The binder covers a patch of helices and loops on a DsbA family protein from Streptomyces, where hydrophobic side chains lie among acidic and basic ones. It is a 63-residue minibinder that meets this surface with its second and third helices. All structures and outcomes here are computed, and none has been checked by experiment.

Target sequence: MGRMSDTSPAHPEPVVLDIWCELQCPDCRSALDDVRALRARYGDRLEIRLRHFPLEKHKHSFAAAQAAEEAVDQGQGWPYIEAVLARTEELDRRGEAVLVDTARELGLDAEEFEVALIDGRHILIVDADQAEGKAIGVTGTPTYVIGGERLDGGKSQEGLRERIEEIADRLLAGAGA

Starting binder: SMRETLEEMAEQIEDPEDRAEFRQKMGNFDRWADEGNPRKARRSFEFMAEFFEEAMEAERARQ

Folding the sequences together gives this model.
């Protein structure tokens, strides 16, 4: 009766934007500007999730995906992901050392990072994301999914943010109506 | 070799979920070995041997 009509929480369930990425990809680095703009525009109404899609042609992408999951466990997933993406050329050259250095620079437990990269604790999550991406037709990174629509990213992301905004606005208007 | 030992361990795991997880972790070992980092490859092997022993103990406990 009165308890059932309590308004809690204050806003509807967020719209989800999934982005299949891998952390050696320069195009995923380029996508960060759009991610930041979308986050600023929608706040908590849009949940942006990174989904792992390591590419075999990028030698360190599996280690980087596992490192991102360790950063999530330590409470700094997105800051870590953004920091590693800012260093893609360095990651190409130095490999795992960049992943550990980045964790240390962010104040994360770097010793636990080293163990996590070796013991494989996160490989199942990474492999599951990759398998799901393949099942829905992901063939490269970045690839976006919102409202059931797959949007292929790449070197050119012209018009892509506008399309994502159009879909998000439609879904948010429908949920609020 | 370490790789051959891991393959023999994988064949002994009866639980299909544990075996699949072990084989996915073998991929992680292979990547460290391909980097030419014998210390990390050995550390990865040691973690996998520990996983194997825990899996075998769990299987015996289900008897």
């Amino acid at each position: 009766m009165g308890r059932m009509s309590d308004t809690s929480p204050a806003h509807p369930e967020p719209v989800v934007l999934d982005i299949w990425c891998e952390l050696q990809c320069p195009d995923c680095r380029s996508a960060l500007d759009d991610v930041r703009a979308l986050r600023a525009r929608y706040g908590d109404r849009l949940e942006i999730r990174l989904r792992h899609f390591p590419l075999e042609k990028h030698k360190h992408s599996f280690a980087a995906a596992q490192a991102a999951e360790e950063a999530v466990d330590q409470g700094q997933g997105w800051p870590y992901i953004e920091a590693v993406l800012a260093r893609t050329e360095e990651l190409d050259r130095r490999g795992e050392a960049v992943l550990v250095d980045t964790a240390r620079e962010l104040g994360l437990d770097a010793e636990e990072f080293e163990v996590a990269l070796i013991d494989g604790r996160h490989i199942l999550i990474v492999d599951a994301d990759q398998a799901e991406g393949k099942a829905i037709g992901v063939t490269g990174t970045p690839t976006y999914v919102i409202g059931g629509e797959r949007l292929d990213g790449g070197k050119s992301q012209e018009g892509l943010r506008e399309r994502i905004e159009e879909i998000a606005d439609r879904l948010l208007a429908g949920a609020g109506a | 070799s370490m790789r051959e030992t891991l393959e023999e361990m994988a064949e002994q795991i009866e639980d299909p979920e544990d075996r699949a997880e072990f084989r996915q972790k073998m991929g992680n070992f292979d990547r460290w070995a391909d980097e030419g980092n014998p210390r990390k490859a050995r550390r990865s092997f040691e973690f996998m041997a520990e996983f194997f022993e825990e899996a075998m103990e769990a299987e015996r406990a289900r008897q």

Each variant is built on the baseline, the best design so far, and compared with it. Edits always refer to binder residues.

What does E21->Q do in helix 2?

Result: The variant is predicted to bind more weakly. E21 rests against the target's L124, whereas with glutamine the binder cannot be placed reliably. The side chains are similar in shape, so the charge may matter, although the contact with leucine does not show why.

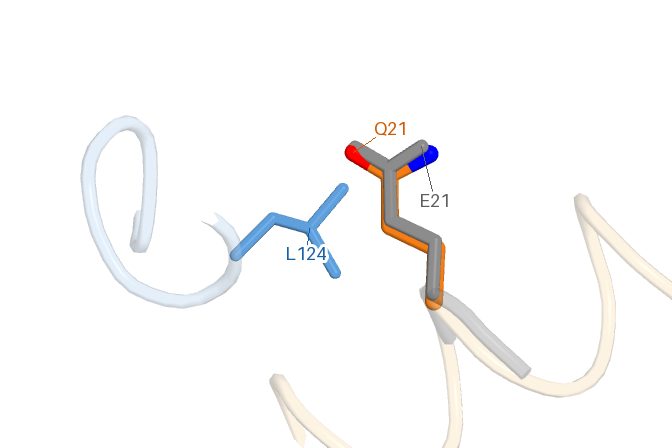
E21->Q beside the target's L124, with the old side chain gray, the new one orange and target residues blue. The close-ups each come from a single predicted structure, whose polar contacts are dashed; a bond that most other predictions lack is treated as absent in the text.

What happens with E35->Q, further along that helix?

Result: Predicted affinity increases, and this variant becomes the baseline. E35 lies against the target's loop residue K59 and hydrogen-bonds to H60. Glutamine keeps the K59 contact but gives up the hydrogen bond, so the contacts offer no clear reason for the gain.

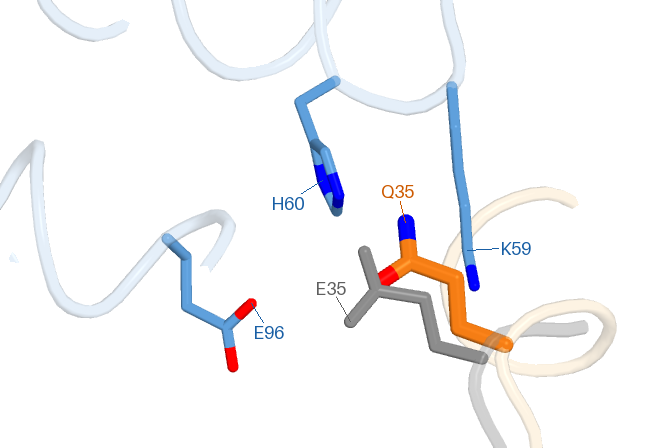
E35->Q with the target's K59, H60 and E96.

How does Q35->D compare?

Result: Predicted affinity is essentially unchanged, and Q35 stays. The shorter aspartate leaves the target's K59 and only grazes H60. Since an acid does about as well as glutamine, removal of charge alone is unlikely to explain the previous gain.

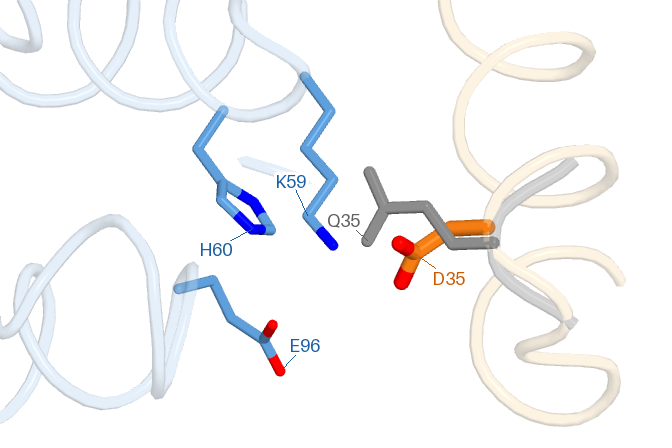
Q35->D with the target's K59, H60 and E96.

What comes of E21->L + F47->Y?

Result: The modelled interface deteriorates. L21 only brushes the target's L124, while Y47 in helix 3 keeps phenylalanine's contacts with V115, I118 and D119. New hydrogen bonds, from binder K25 and Q35 to the backbone of target D119 and K59 respectively, do not compensate. Neither edit can be blamed individually.

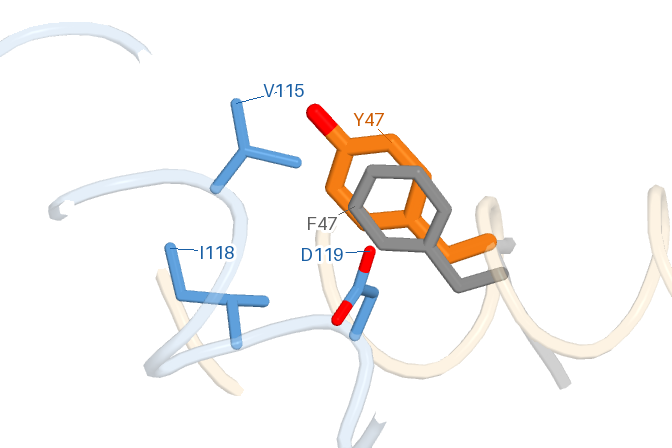
F47->Y with the target's V115, I118 and D119.

How does the binder respond to K25->V + N28->L in helix 2?

Result: Predicted affinity decreases sharply. In the baseline, K25 lies against the target's G120, and N28 hydrogen-bonds to Q66 and the backbone of L117 and I118. The variant has no dependable pose. Hydrophobic side chains cannot form such hydrogen bonds, a plausible cause, but the effects of these edits are not separated.

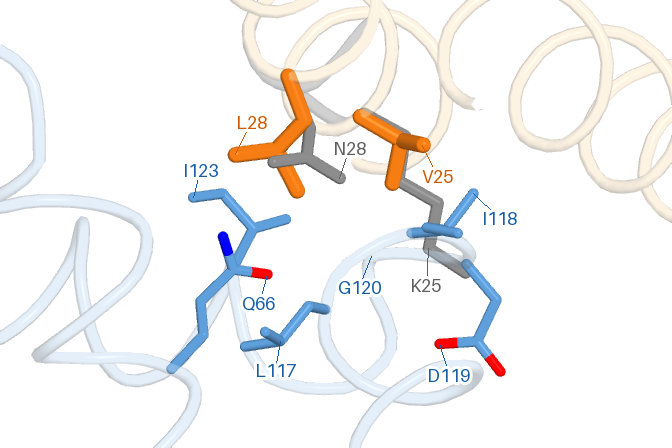
N28->L + K25->V laid onto the earlier design's pose, with the target's Q66, L117, I118, D119, G120 and I123.

What is the effect of R43->K in helix 3?

Result: The variant is predicted to bind about as tightly as the baseline, which keeps R43. Arginine and lysine both lean on the target's I118. Each offers a long hydrocarbon stem with a positive tip, which probably makes them interchangeable here.

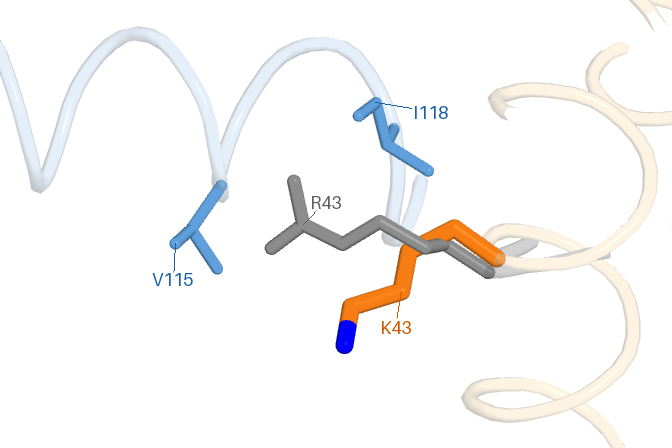
R43->K with the target's V115 and I118.

What about R39->D, a charge reversal in the same helix?

Result: The modelled interface improves, and D39 is carried forward. Neither residue makes lasting contact with the target, so any explanation is indirect. Aspartate may suit the start of the helix, or ease repulsion among the binder's nearby basic residues.

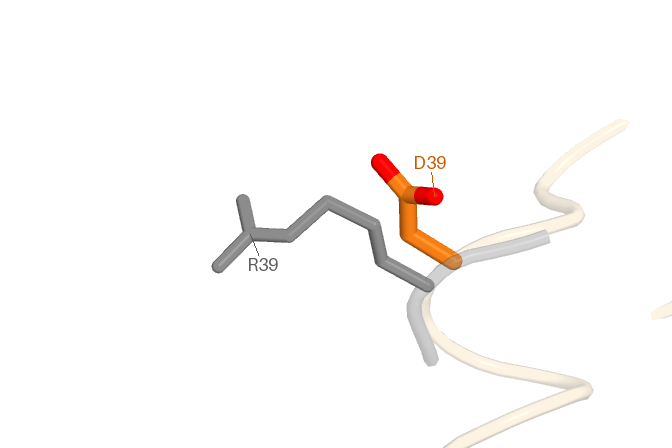
R39->D, with no target residue close enough to be drawn.

What follows from A20->H in helix 2?

Result: The variant is predicted to bind more tightly and becomes the baseline. Alanine has no stable contact, but histidine reaches the target's D127 and hydrogen-bonds to it, a likely source of the gain. Binder Q24 trades its D127 hydrogen bond and L124 contact for packing against I123 and D127. Binder K25 gains a hydrogen bond to the D119 backbone, while N28 loses its bond to the L117 backbone.

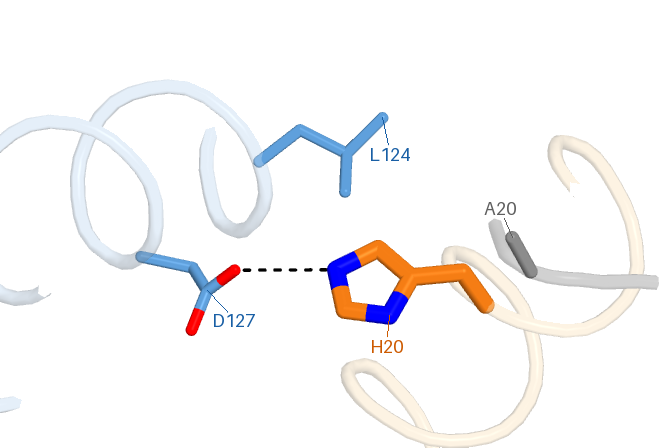
A20->H with the target's L124 and D127.

How does Q35->W fare?

Result: The modelled interface deteriorates substantially. Glutamine now only skims the target's K59 and H60, whereas tryptophan settles against K59. Binder Q24 also regains L124, and N28 bonds to the backbone of L117 and I118. These added contacts do not explain the loss, though a bulky ring may be ill suited to this polar loop.

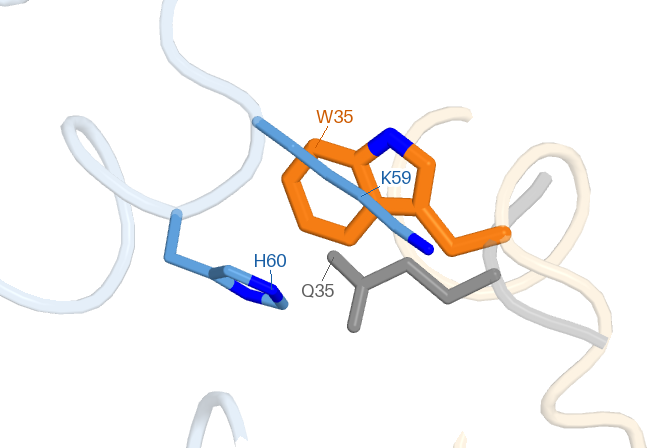
Q35->W with the target's K59 and H60.

What does R43->I change?

Result: Predicted affinity decreases. Isoleucine still touches the target's I118, and binder Q35 gains a hydrogen bond to the K59 backbone, but binder K40 loses a salt bridge with E114. Given that lysine is tolerated, position 43 seems to need length or positive charge as well as hydrophobic contact.

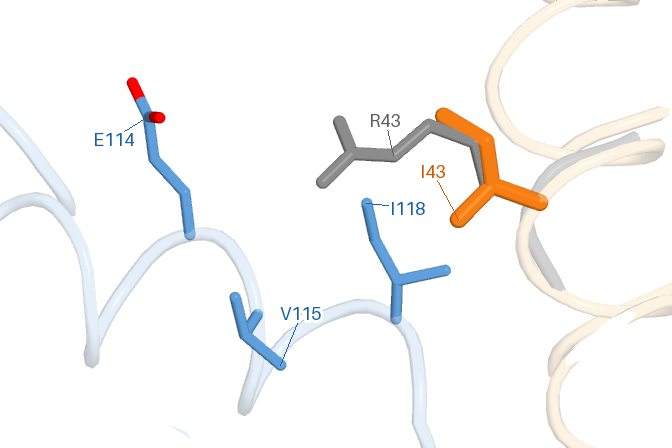
R43->I with the target's E114, V115 and I118.

Where does R31->N in helix 2 lead?

Result: The variant is predicted to bind much more weakly. Arginine lies against the target's F62, which the short asparagine hardly reaches. Binder N28 recovers hydrogen bonds to the backbone of L117 and I118, without rescuing the design. A long, positive side chain probably suits the aromatic ring better.

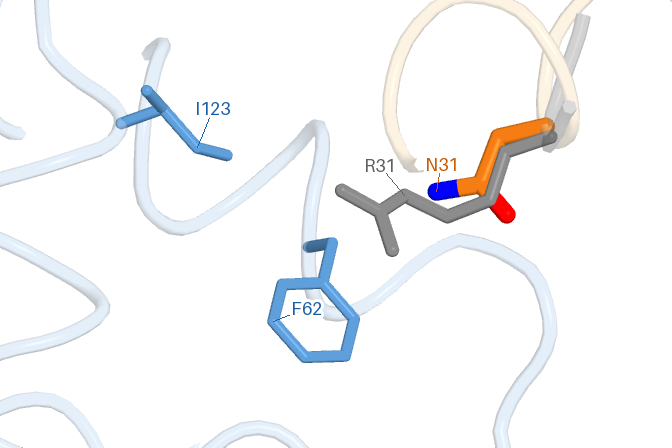
R31->N with the target's F62 and I123.

What happens with Q24->L + A33->V, both in helix 2?

Result: Predicted affinity increases, and both edits enter the baseline. L24 keeps glutamine's contacts with the target's I123 and D127 and adds L124, a natural partner for a hydrophobic side chain. Position 33 has no persistent target contact before or after. Leucine is the more obvious contributor, but the edits are not tested apart.

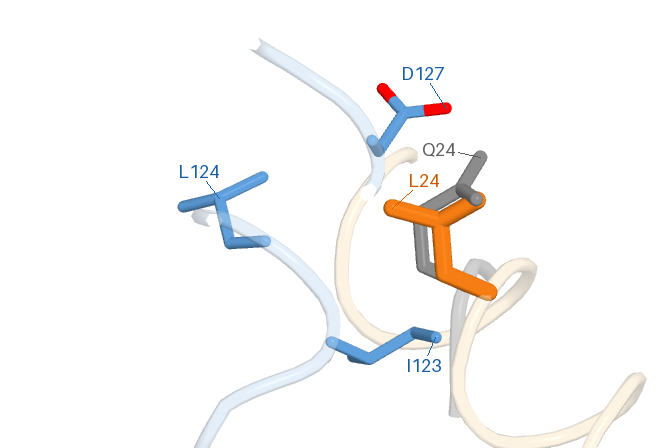
Q24->L with the target's I123, L124 and D127.

How does K40->E in helix 3 affect the design?

Result: Predicted affinity falls steeply. K40 forms salt bridges with the target's E96 and E114 and packs against E114 and I118. With glutamate, no trustworthy pose emerges. The edit would put a negative charge between acidic residues, probably turning attraction into repulsion.

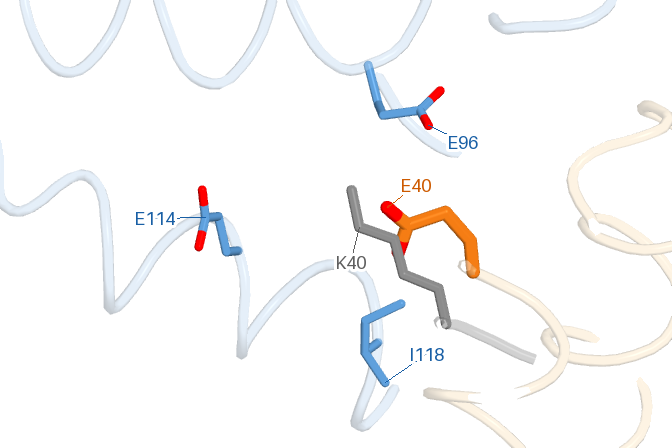
K40->E with the target's E96, E114 and I118.

What does W32->Y do in helix 2?

Result: The modelled interface holds roughly steady, and W32 remains. Tryptophan covers the target's E96, L117 and I118. Tyrosine packs against E96 and I118 and hydrogen-bonds to E96 and the L117 backbone, while binder R31 loses a salt bridge with E56. Either aromatic ring appears to fit.

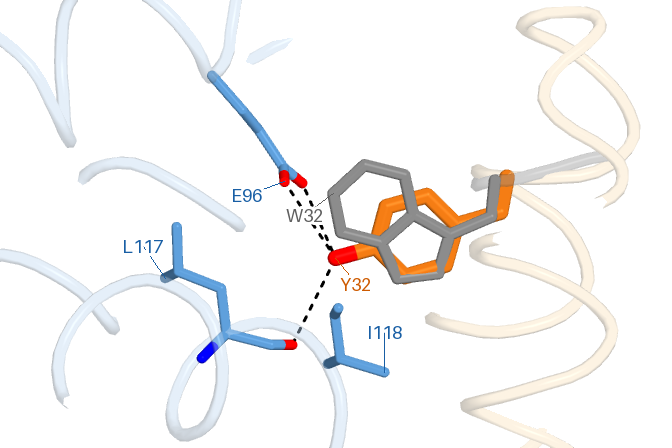
W32->Y with the target's E96, L117 and I118.

What is the outcome of N28->I + F47->Q?

Result: The modelled interface deteriorates severely, and the binder's position becomes uncertain. In the baseline, N28 hydrogen-bonds to the target's Q66 and F47 rests on I118 and D119. The edits remove a polar amide from one site and an aromatic ring from the other, and either could be responsible.

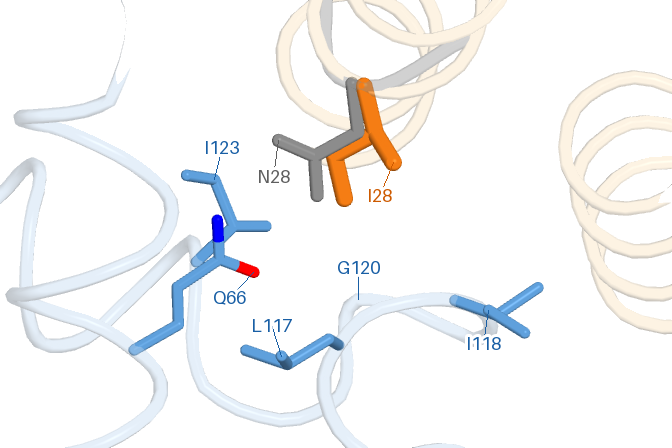
N28->I laid onto the earlier design's pose, with the target's Q66, L117, I118, G120 and I123.

What about F47->I alone?

Result: Predicted binding is far weaker. Isoleucine touches the same target residues, I118 and D119, so the contacts do not account for the drop. A broad, flat ring may fill this space, or support the binder's own helices, better than a branched side chain.

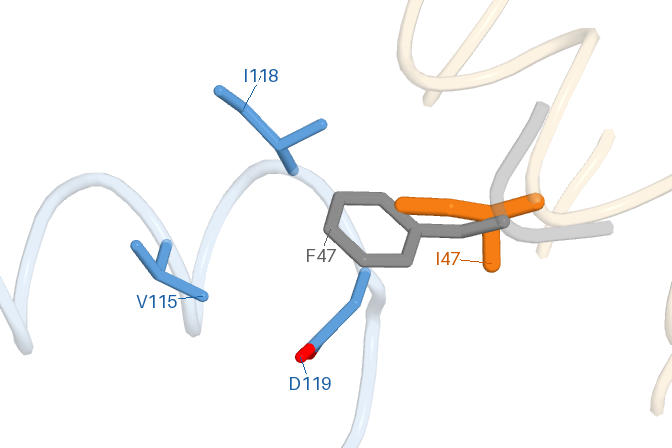
F47->I with the target's V115, I118 and D119.

How does H20->K compare?

Result: Predicted affinity stays level, so H20 is retained. Lysine replaces the hydrogen bond to the target's D127 with a salt bridge. Binder K25 gains packing against G120, while R31 loses its E56 salt bridge and W32 its I118 contact. Either kind of polar partner seems to satisfy D127.

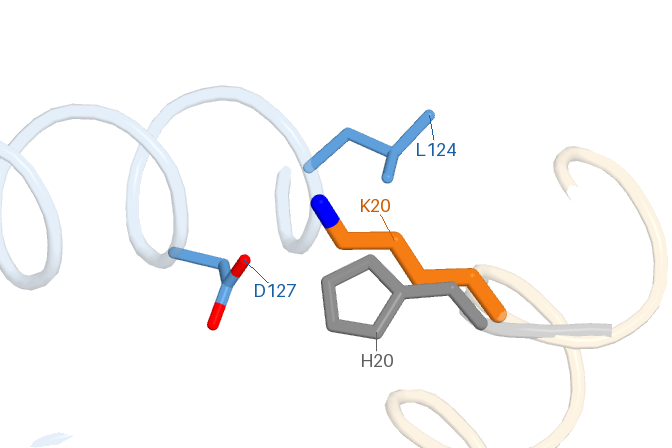
H20->K with the target's L124 and D127.

What does K25->A bring?

Result: There is a large decrease in predicted affinity. Lysine hydrogen-bonds to the backbone of the target's D119 and G120, whereas alanine makes only glancing contact with I123. Binder L24 also loses L124, and R31 its salt bridge with E56. The long lysine probably anchors helix 2 to exposed backbone carbonyls, which alanine cannot do.

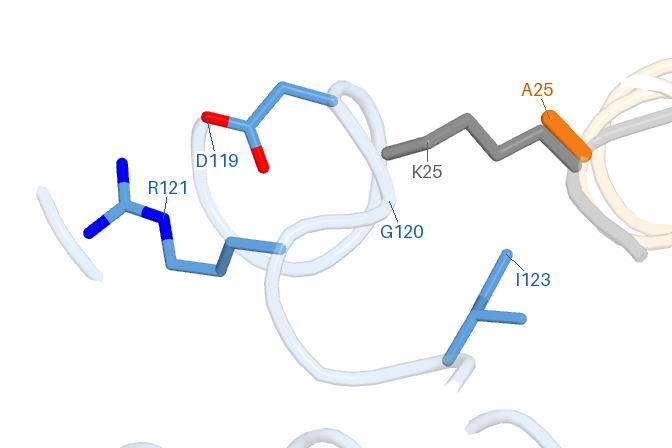
K25->A with the target's D119, G120, R121 and I123.

And what is the effect of K40->M?

Result: The variant is predicted to bind far more weakly. Methionine packs against the target's E96 and I118 but cannot form lysine's salt bridges with E96 and E114. The binder's R31 also loses its bridge to E56, and W32 its contact with I118. Together with K40->E, this suggests that the positive charge itself matters.

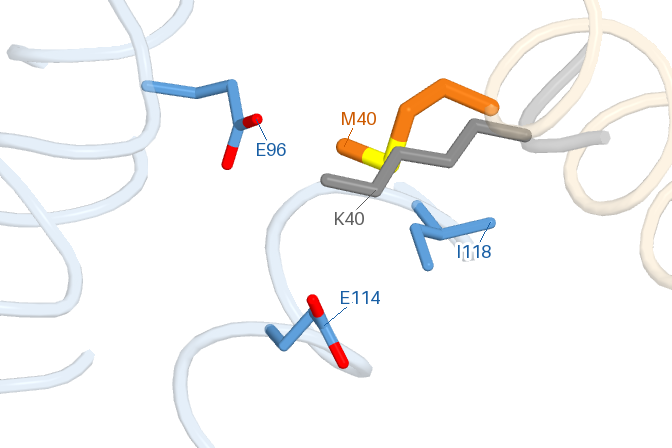
K40->M with the target's E96, E114 and I118.

The best design overall carries A20->H + Q24->L + A33->V + E35->Q + R39->D. It has a confidently modelled interface and is predicted to bind much more tightly than the starting binder.

Final binder: SMRETLEEMAEQIEDPEDRHEFRLKMGNFDRWVDQGNPDKARRSFEFMAEFFEEAMEAERARQ

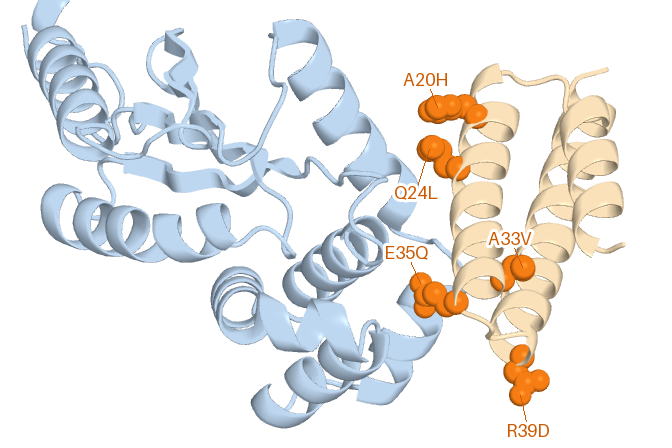
The whole final complex, with the target pale blue, the binder pale orange and side chains that differ from the start as orange spheres.

For this target, the predictions favor long, basic binder side chains at several sites: K40 between the target's E96 and E114, K25 at the backbone of D119 and G120, and R31 beside F62 and E56. Around the target's I118, they favor phenylalanine at binder position 47, tryptophan or tyrosine at 32, and arginine or lysine at 43.

Near the target's L124 and D127, they favor histidine or lysine at binder position 20 and glutamate at 21. Leucine at 24 and asparagine at 28, facing target Q66, also look suitable, though both are tested only in paired edits. Glutamine or aspartate serves at 35, and aspartate at 39 helps without steady target contact.

The predictions argue against removing or reversing the charge at 40, shortening 25 or 31, putting isoleucine at 43 or 47, and placing tryptophan at 35. Added contacts alone are a poor guide, since several variants gain them while predicted affinity decreases.